Scientist: The target is an N-acetyltransferase domain-containing protein from Thermoprotei: MESLEEDSSSLLKVRVRIATPTDKLAVVRILRKSFTGSYRYWSIRDMDETLVLVAELGNRVVGVAEVYTSFVEGYGKVGVVYFLAVDREYRGMGIGRTLVLEAEKLFKRERCLYSAASTVASNTASQRLFRSLGYSLFTRENRVYWDLVDALSAYEDDVVMAKKL

The starting nanobody, numbered sequentially, is: QVQLVETGGGLVQPGGSLRLSCTASGFNLGAGIMTWYRQAPGKQRELVAVIYSQFDLNNYTDSVRGRFTISRDNTKNMVYLQMNSLKPEDTAVYYCNVWYYDSWGQGTQVTVSS

A model of the two together, with the target as the first chain:
Amino acid sequence: MESLEEDSSSLLKVRVRIATPTDKLAVVRILRKSFTGSYRYWSIRDMDETLVLVAELGNRVVGVAEVYTSFVEGYGKVGVVYFLAVDREYRGMGIGRTLVLEAEKLFKRERCLYSAASTVASNTASQRLFRSLGYSLFTRENRVYWDLVDALSAYEDDVVMAKKL
Amino acid sequence: QVQLVETGGGLVQPGGSLRLSCTASGFNLGAGIMTWYRQAPGKQRELVAVIYSQFDLNNYTDSVRGRFTISRDNTKNMVYLQMNSLKPEDTAVYYCNVWYYDSWGQGTQVTVSS
């Protein structure tokens, strides 16, 4: 039994785990609130073809990442953070950062050489997050964007973000 | 369309073992998430095990953890459920499915009887 210490034992901790089918409603709820249009459609449709990670505070699911791997000539095995969504009321608590770091651990275990994601130019929050985690950003003017866009399914996105693992 | 065929059920004594097999045509098992569910008479269908095809990961409901093992063979497009130390409460029709898919095959009956 751990007693309550004034500073350390009362802090809520973000825990990341692999989703199970019982998380389906909570995951869909976050995705629907986070995305519109084609992003909403694909984020929900592709849940059964990606590994879904959930972030919890207490017993509440507050964040989602959908990840997969793909082989890319010239890059080897690339881990892809396909969709990343944090419940709006829980943003600013490092949940997105924690989800990406846990995905990177899985990618390293799967022997991925790179971790990559993509987003639109107007999504500066996502770009700042990935840059803070050591990702380099590439626009359509850069060869890296075109090298990765197919594997990332990123044709509607303006920015590819990639990090050597 | 996804077509799901479960095999390998049967009658077994408590403590025995069975291996269930699942084939899923129209779905890429190498990319997807496959599940096993079971349904006992008069009860709701419940999750038993899940396998995440792109990662060497799986998970189980608490009542079967340590006794059941989910696995896959991508060369045969098959998913398996190895069931050891079977108990009467494991008696059910067992179904495989895709994580998001709402259609079901006929299942395979497992009966554990002393």

Colleague: All structures and binding changes here come from a prediction model, not from laboratory measurement.

Scientist: What does A31R do? The binder's Ala31, in CDR1, only grazes target Asp48, Glu49 and Thr50.

Colleague: It is predicted to strengthen binding greatly, and the mutant becomes the incumbent. Arg31 rests against target Tyr68, while binder Gln54 and Tyr100 gain backbone hydrogen bonds to target Thr69 and Asp48. The longer side chain probably helps by reaching surface that alanine cannot.

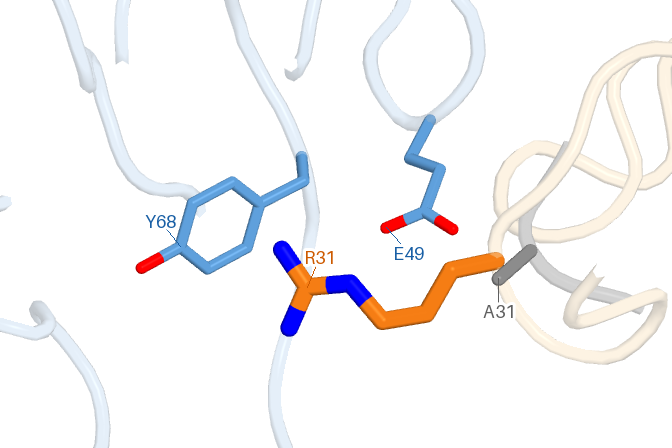
A31R near target Glu49 and Tyr68, with the old side chain gray, the new one orange and target residues blue. In every panel, a dashed line is a polar contact in that particular model; the text goes by what most predictions agree on, which may be fewer bonds.

Scientist: And D56S/Y100W? Asp56 in CDR2 brushes target Glu110, and Tyr100 in CDR3 touches target Pro21, Lys24, Met47 and Asp48.

Colleague: This is a better predicted binder, so both mutations carry forward. Ser56 hydrogen-bonds to Glu110. Trp100 trades Asp48 for target Ala19, Thr20 and Val52, and hydrogen-bonds to the Met47 backbone. Relieving acid-acid repulsion and burying a larger ring could each help, but their effects aren't separated.

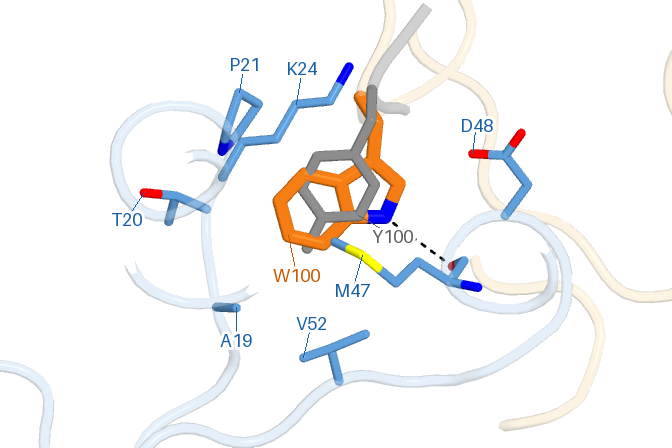
Y100W among target Ala19, Thr20, Pro21, Lys24, Met47, Asp48 and Val52.

Scientist: What about F55Y/L57P in CDR2? Phe55 nestles among target Leu51, Val67, Tyr68, Thr69, Phe107 and Glu110, and Leu57 leans on Leu51.

Colleague: The modelled interaction gets much weaker, and the incumbent stays. Tyr55 keeps only Leu51 and Glu110, and Pro57 has no lasting contact. The hydroxyl may not fit the pocket, or proline may distort the loop.

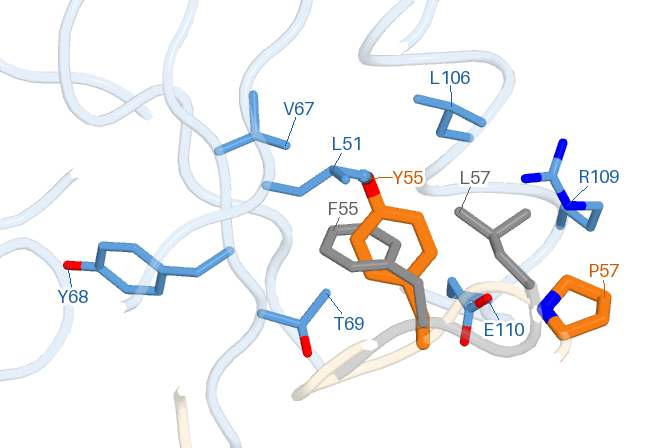
F55Y/L57P near target Leu51, Val67, Tyr68, Thr69 and Glu110.

Scientist: How does N28S/L57V fare? Asn28 in CDR1 touches target Glu49, and Leu57 touches target Leu51.

Colleague: It is far less likely to bind, by the model. Ser28 loses its contact, and Val57 only skims target Ile18 and Glu110. Valine may be too short to cover Leu51, though either mutation could be responsible.

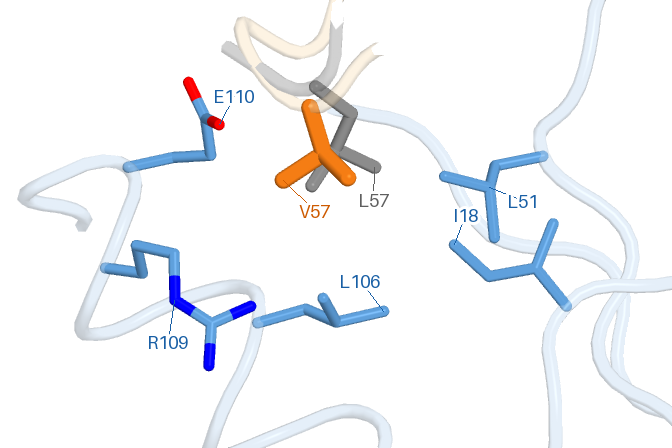
L57V near target Ile18, Leu51 and Glu110.

Scientist: What happens with I33S? Ile33 in CDR1 has only faint contact with target Asp48, Thr50 and Leu51.

Colleague: Predicted binding weakens sharply. Ser33 still brushes Asp48 and Thr50, so the contacts hardly explain it. Isoleucine may support the shape of the binder's loops.

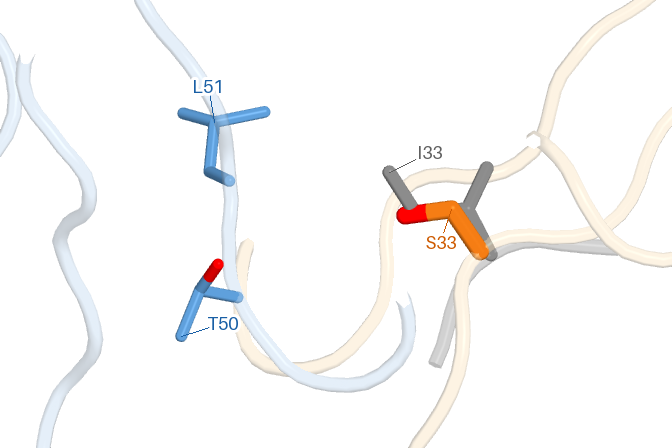
I33S beside target Thr50 and Leu51.

Scientist: And Q54H? Gln54 in CDR2 hydrogen-bonds to the backbone of target Glu49 and Thr69.

Colleague: The modelled interaction is about as strong, so the incumbent stands. His54 loses the Glu49 bond but still bonds to Thr69 and lies against target Tyr68. Another polar side chain can apparently serve along this strand.

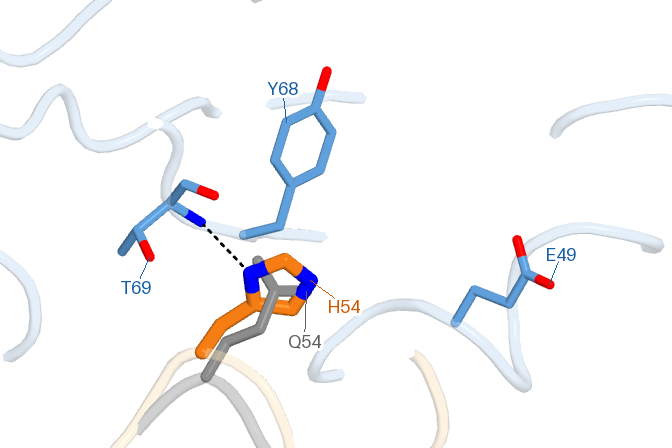
Q54H with target Glu49, Tyr68 and Thr69.

Scientist: What of F27L/I33S? Phe27 in CDR1 rests on target Asp48, while Ile33 skims Asp48, Thr50 and Leu51.

Colleague: That mutant is a poorer predicted binder. Leu27 loses touch with the target, and Ser33 stays marginal. I33S alone is costly enough to account for the drop, so we can't blame leucine.

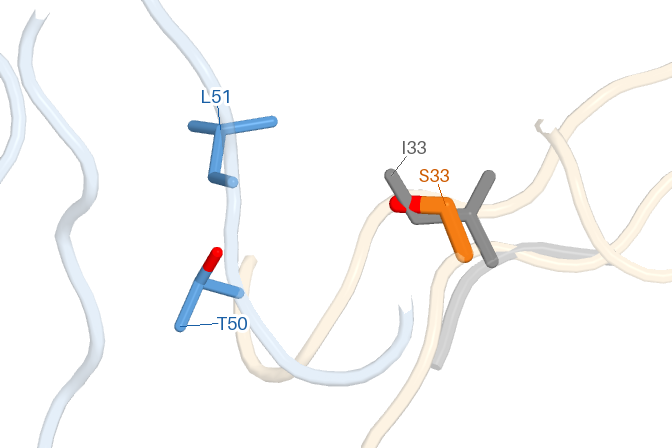
I33S, from the F27L/I33S mutant, beside target Thr50 and Leu51.

Scientist: How about S56N/L57F? Ser56 hydrogen-bonds to target Glu110 through both backbone and side chain, and Leu57 sits against target Leu51.

Colleague: The pair is predicted to weaken binding. Asn56 preserves the Glu110 bonds, while Phe57 contacts target Ile18 instead of Leu51. That suggests the rigid ring fits less well than leucine, although the mutation isn't isolated.

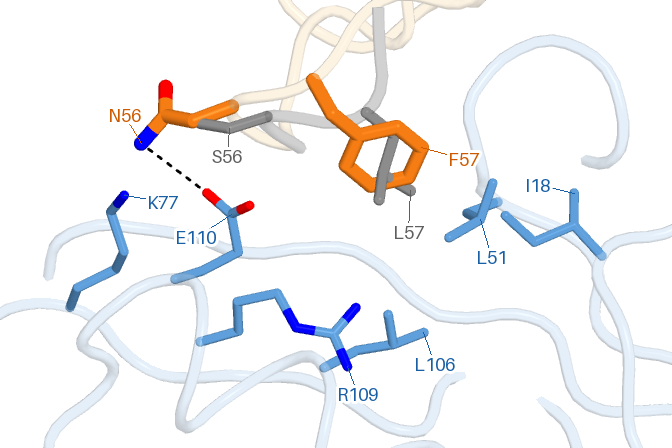
S56N/L57F near target Ile18, Leu51 and Glu110.

Scientist: What does F55Y do alone? Phe55 occupies the pocket lined by target Leu51, Val67 and Phe107.

Colleague: It is much less likely to bind, by the model, which cannot place the nanobody with confidence. The largely nonpolar pocket probably lacks room or a partner for the hydroxyl. This also means F55Y/L57P says little about proline.

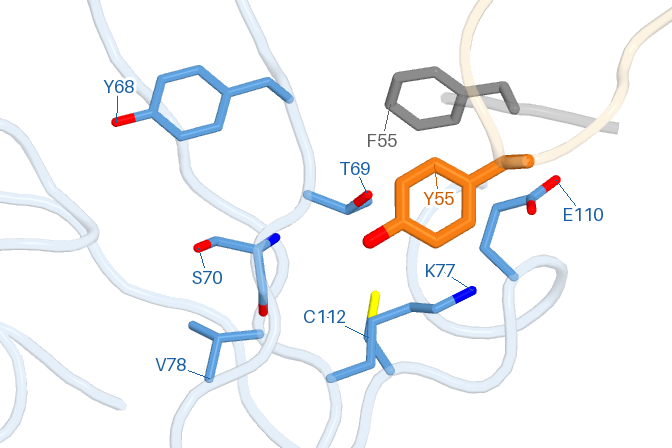
F55Y laid onto the incumbent's pose, near target Tyr68, Thr69 and Glu110.

Scientist: And I33T, where Ile33 grazes target Asp48, Thr50 and Leu51?

Colleague: Predicted binding holds level, and Ile33 is kept. Thr33 lightly touches Asp48 and Thr50, and binder Ser53 gains a hydrogen bond to the target's Glu49 backbone. Threonine is beta-branched like isoleucine and unlike serine, so shape may matter more here than hydrophobicity.

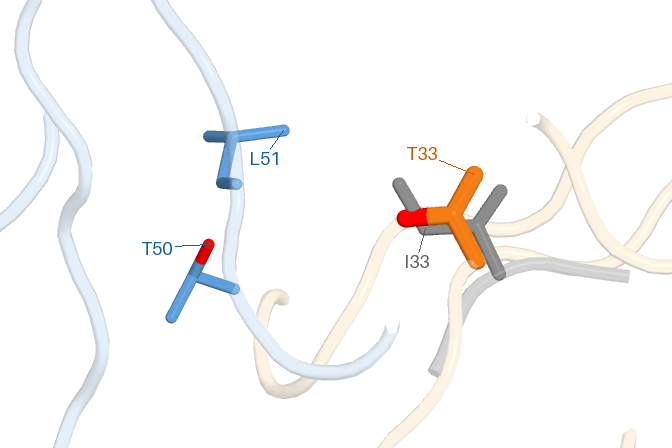
I33T beside target Thr50 and Leu51.

Scientist: What about N28T/G32F in CDR1? Asn28 touches target Glu49, and Gly32 hardly reaches target Asp48 and Glu49.

Colleague: The modelled interaction gets stronger, and this mutant becomes the incumbent. Thr28 makes no persistent contact, but Phe32 lies across Asp48 and Glu49, and binder Tyr101 gains a hydrogen bond to Asp48. The ring plausibly fills space that glycine leaves empty, though the credit belongs to the pair.

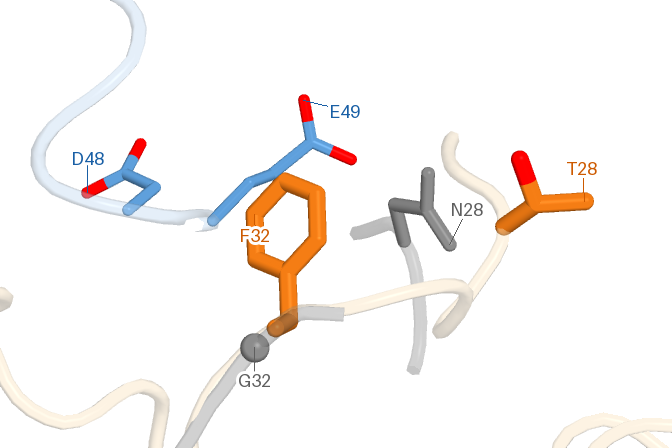
N28T/G32F with target Asp48 and Glu49.

Scientist: How does M34L/W99F compare? Met34 in CDR1 lies away from the interface. Trp99 in CDR3 covers target Thr20 and Pro21 and hydrogen-bonds to the Ala19 backbone.

Colleague: It is an equally good predicted binder, and isn't adopted. Leu34 also stays clear of the target. Phe99 cannot donate the hydrogen bond but contacts Ala19, Thr20 and Pro21, which may be enough.

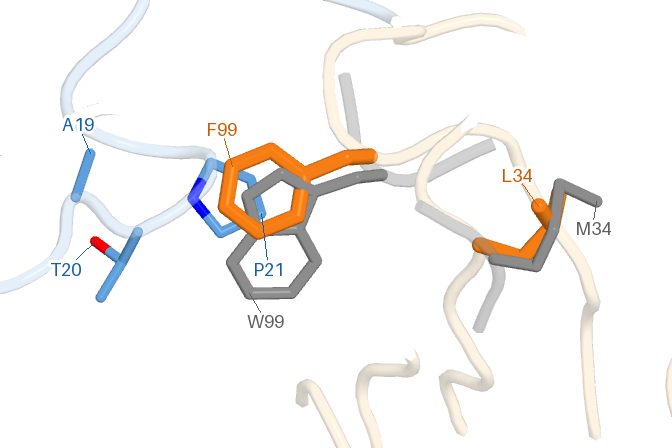
M34L/W99F with target Ala19, Thr20 and Pro21.

Scientist: And W99F by itself, replacing the indole that meets target Ala19, Thr20 and Pro21?

Colleague: It is about as likely to bind, by the model, so Trp99 remains. Phe99 keeps Thr20 and Pro21. An aromatic face against the proline seems sufficient without the bond to Ala19.

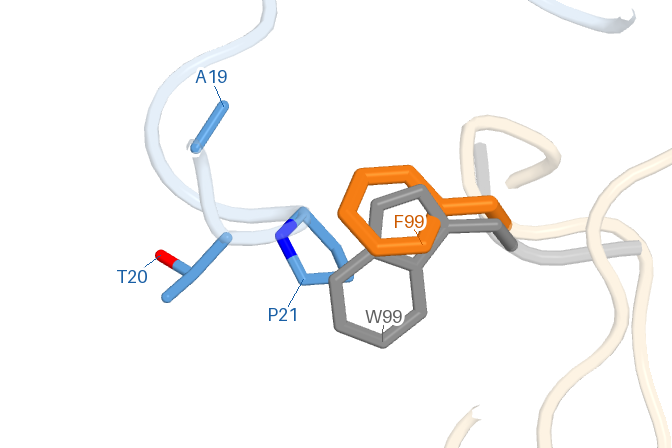
W99F against target Ala19, Thr20 and Pro21.

Scientist: What does R31N do? Arg31 now lies against target Glu49 and Tyr68.

Colleague: Predicted binding is essentially unchanged, and the incumbent holds. Asn31 keeps Glu49 and loses Tyr68. So neither the positive charge nor the reach to Tyr68 looks essential, at least with Phe32 next door.

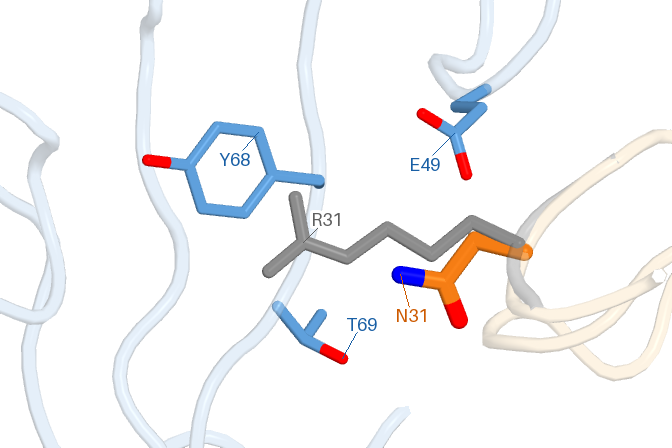
R31N near target Glu49, Tyr68 and Thr69.

Scientist: And F32N/Q54T? Phe32 covers target Asp48 and Glu49, while Gln54 touches target Thr69 and bonds to its backbone.

Colleague: The result is a far poorer predicted binder. Thr54 keeps hydrogen bonding to Thr69, but Asn32 scarcely meets the acidic pair, and binder Tyr101 loses its bond to Asp48. A new salt bridge from binder Arg31 to Glu49 doesn't compensate. Losing the ring is a plausible cause, but threonine may contribute.

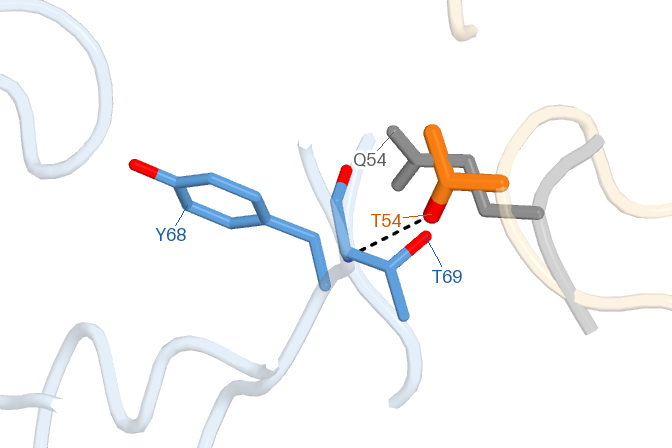
Q54T beside target Tyr68 and Thr69.

Scientist: What does I33S do in this incumbent, where Ile33 just brushes target Asp48 and Thr50?

Colleague: The modelled interaction again gets much weaker. Ser33 gains a backbone hydrogen bond with Asp48, but binder Arg31, Gln54 and Leu57 lose interactions with target Tyr68, Thr69 and Leu51, respectively. That would fit a branched residue helping to position the loops.

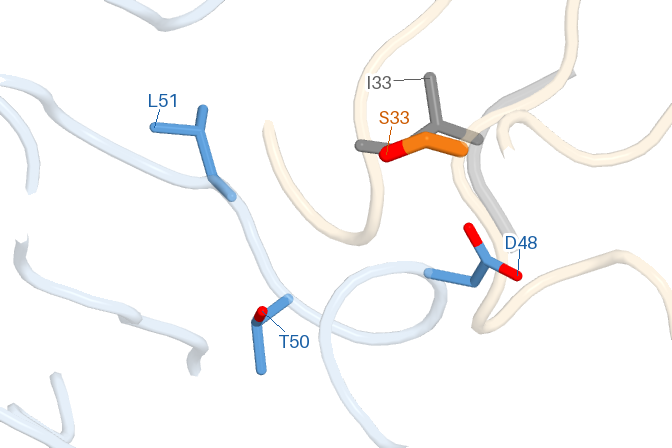
I33S near target Asp48, Thr50 and Leu51.

Scientist: What about F55D? Phe55 still sits among target Leu51, Val67, Tyr68, Thr69, Phe107 and Glu110.

Colleague: It is predicted to weaken binding severely, and no reliable bound arrangement emerges. Aspartate would presumably leave the pocket underfilled and put a negative charge near Glu110.

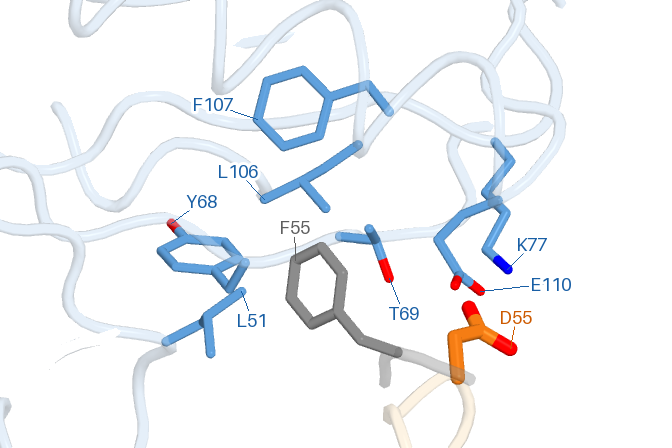
F55D laid onto the incumbent's pose, near target Leu51, Tyr68, Thr69, Phe107 and Glu110.

Scientist: Which design is best overall?

Colleague: The incumbent carrying N28T/A31R/G32F/D56S/Y100W, a far better predicted binder than the start, with a confidently modelled interface: QVQLVETGGGLVQPGGSLRLSCTASGFTLGRFIMTWYRQAPGKQRELVAVIYSQFSLNNYTDSVRGRFTISRDNTKNMVYLQMNSLKPEDTAVYYCNVWWYDSWGQGTQVTVSS

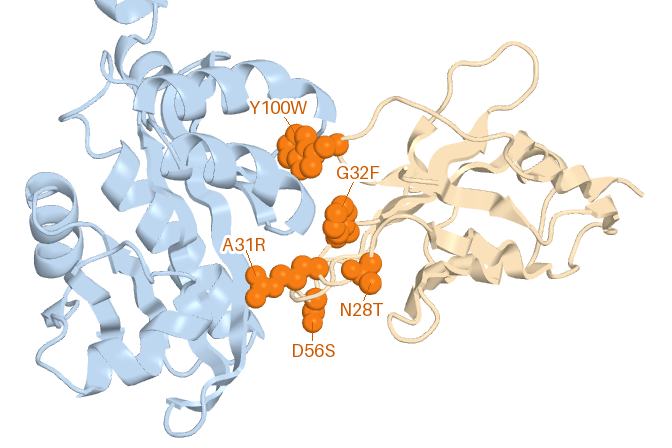
The final complex, with the target pale blue, the binder pale orange and side chains that differ from the start as orange spheres.

Scientist: So what does this target want from a binder?

Colleague: The predictions favor phenylalanine at binder position 55, in the pocket by target Leu51, Val67 and Phe107. Beside it, they lean toward a small neutral hydrogen-bonding residue at 56 for target Glu110 and leucine at 57 over Leu51. Glutamine or histidine at 54 pairs with the target's Thr69 backbone.

In CDR3, they favor aromatics around target Pro21: tryptophan or phenylalanine at 99, and probably tryptophan at 100. In CDR1, they favor arginine or asparagine at 31, probably phenylalanine at 32 over target Asp48 and Glu49, and isoleucine or threonine at 33. The preferences at 32, 56, 57 and 100 rest on paired mutations and are less certain.

The clearest things to avoid are tyrosine or aspartate at 55, and serine at 33, even though that position hardly meets the target.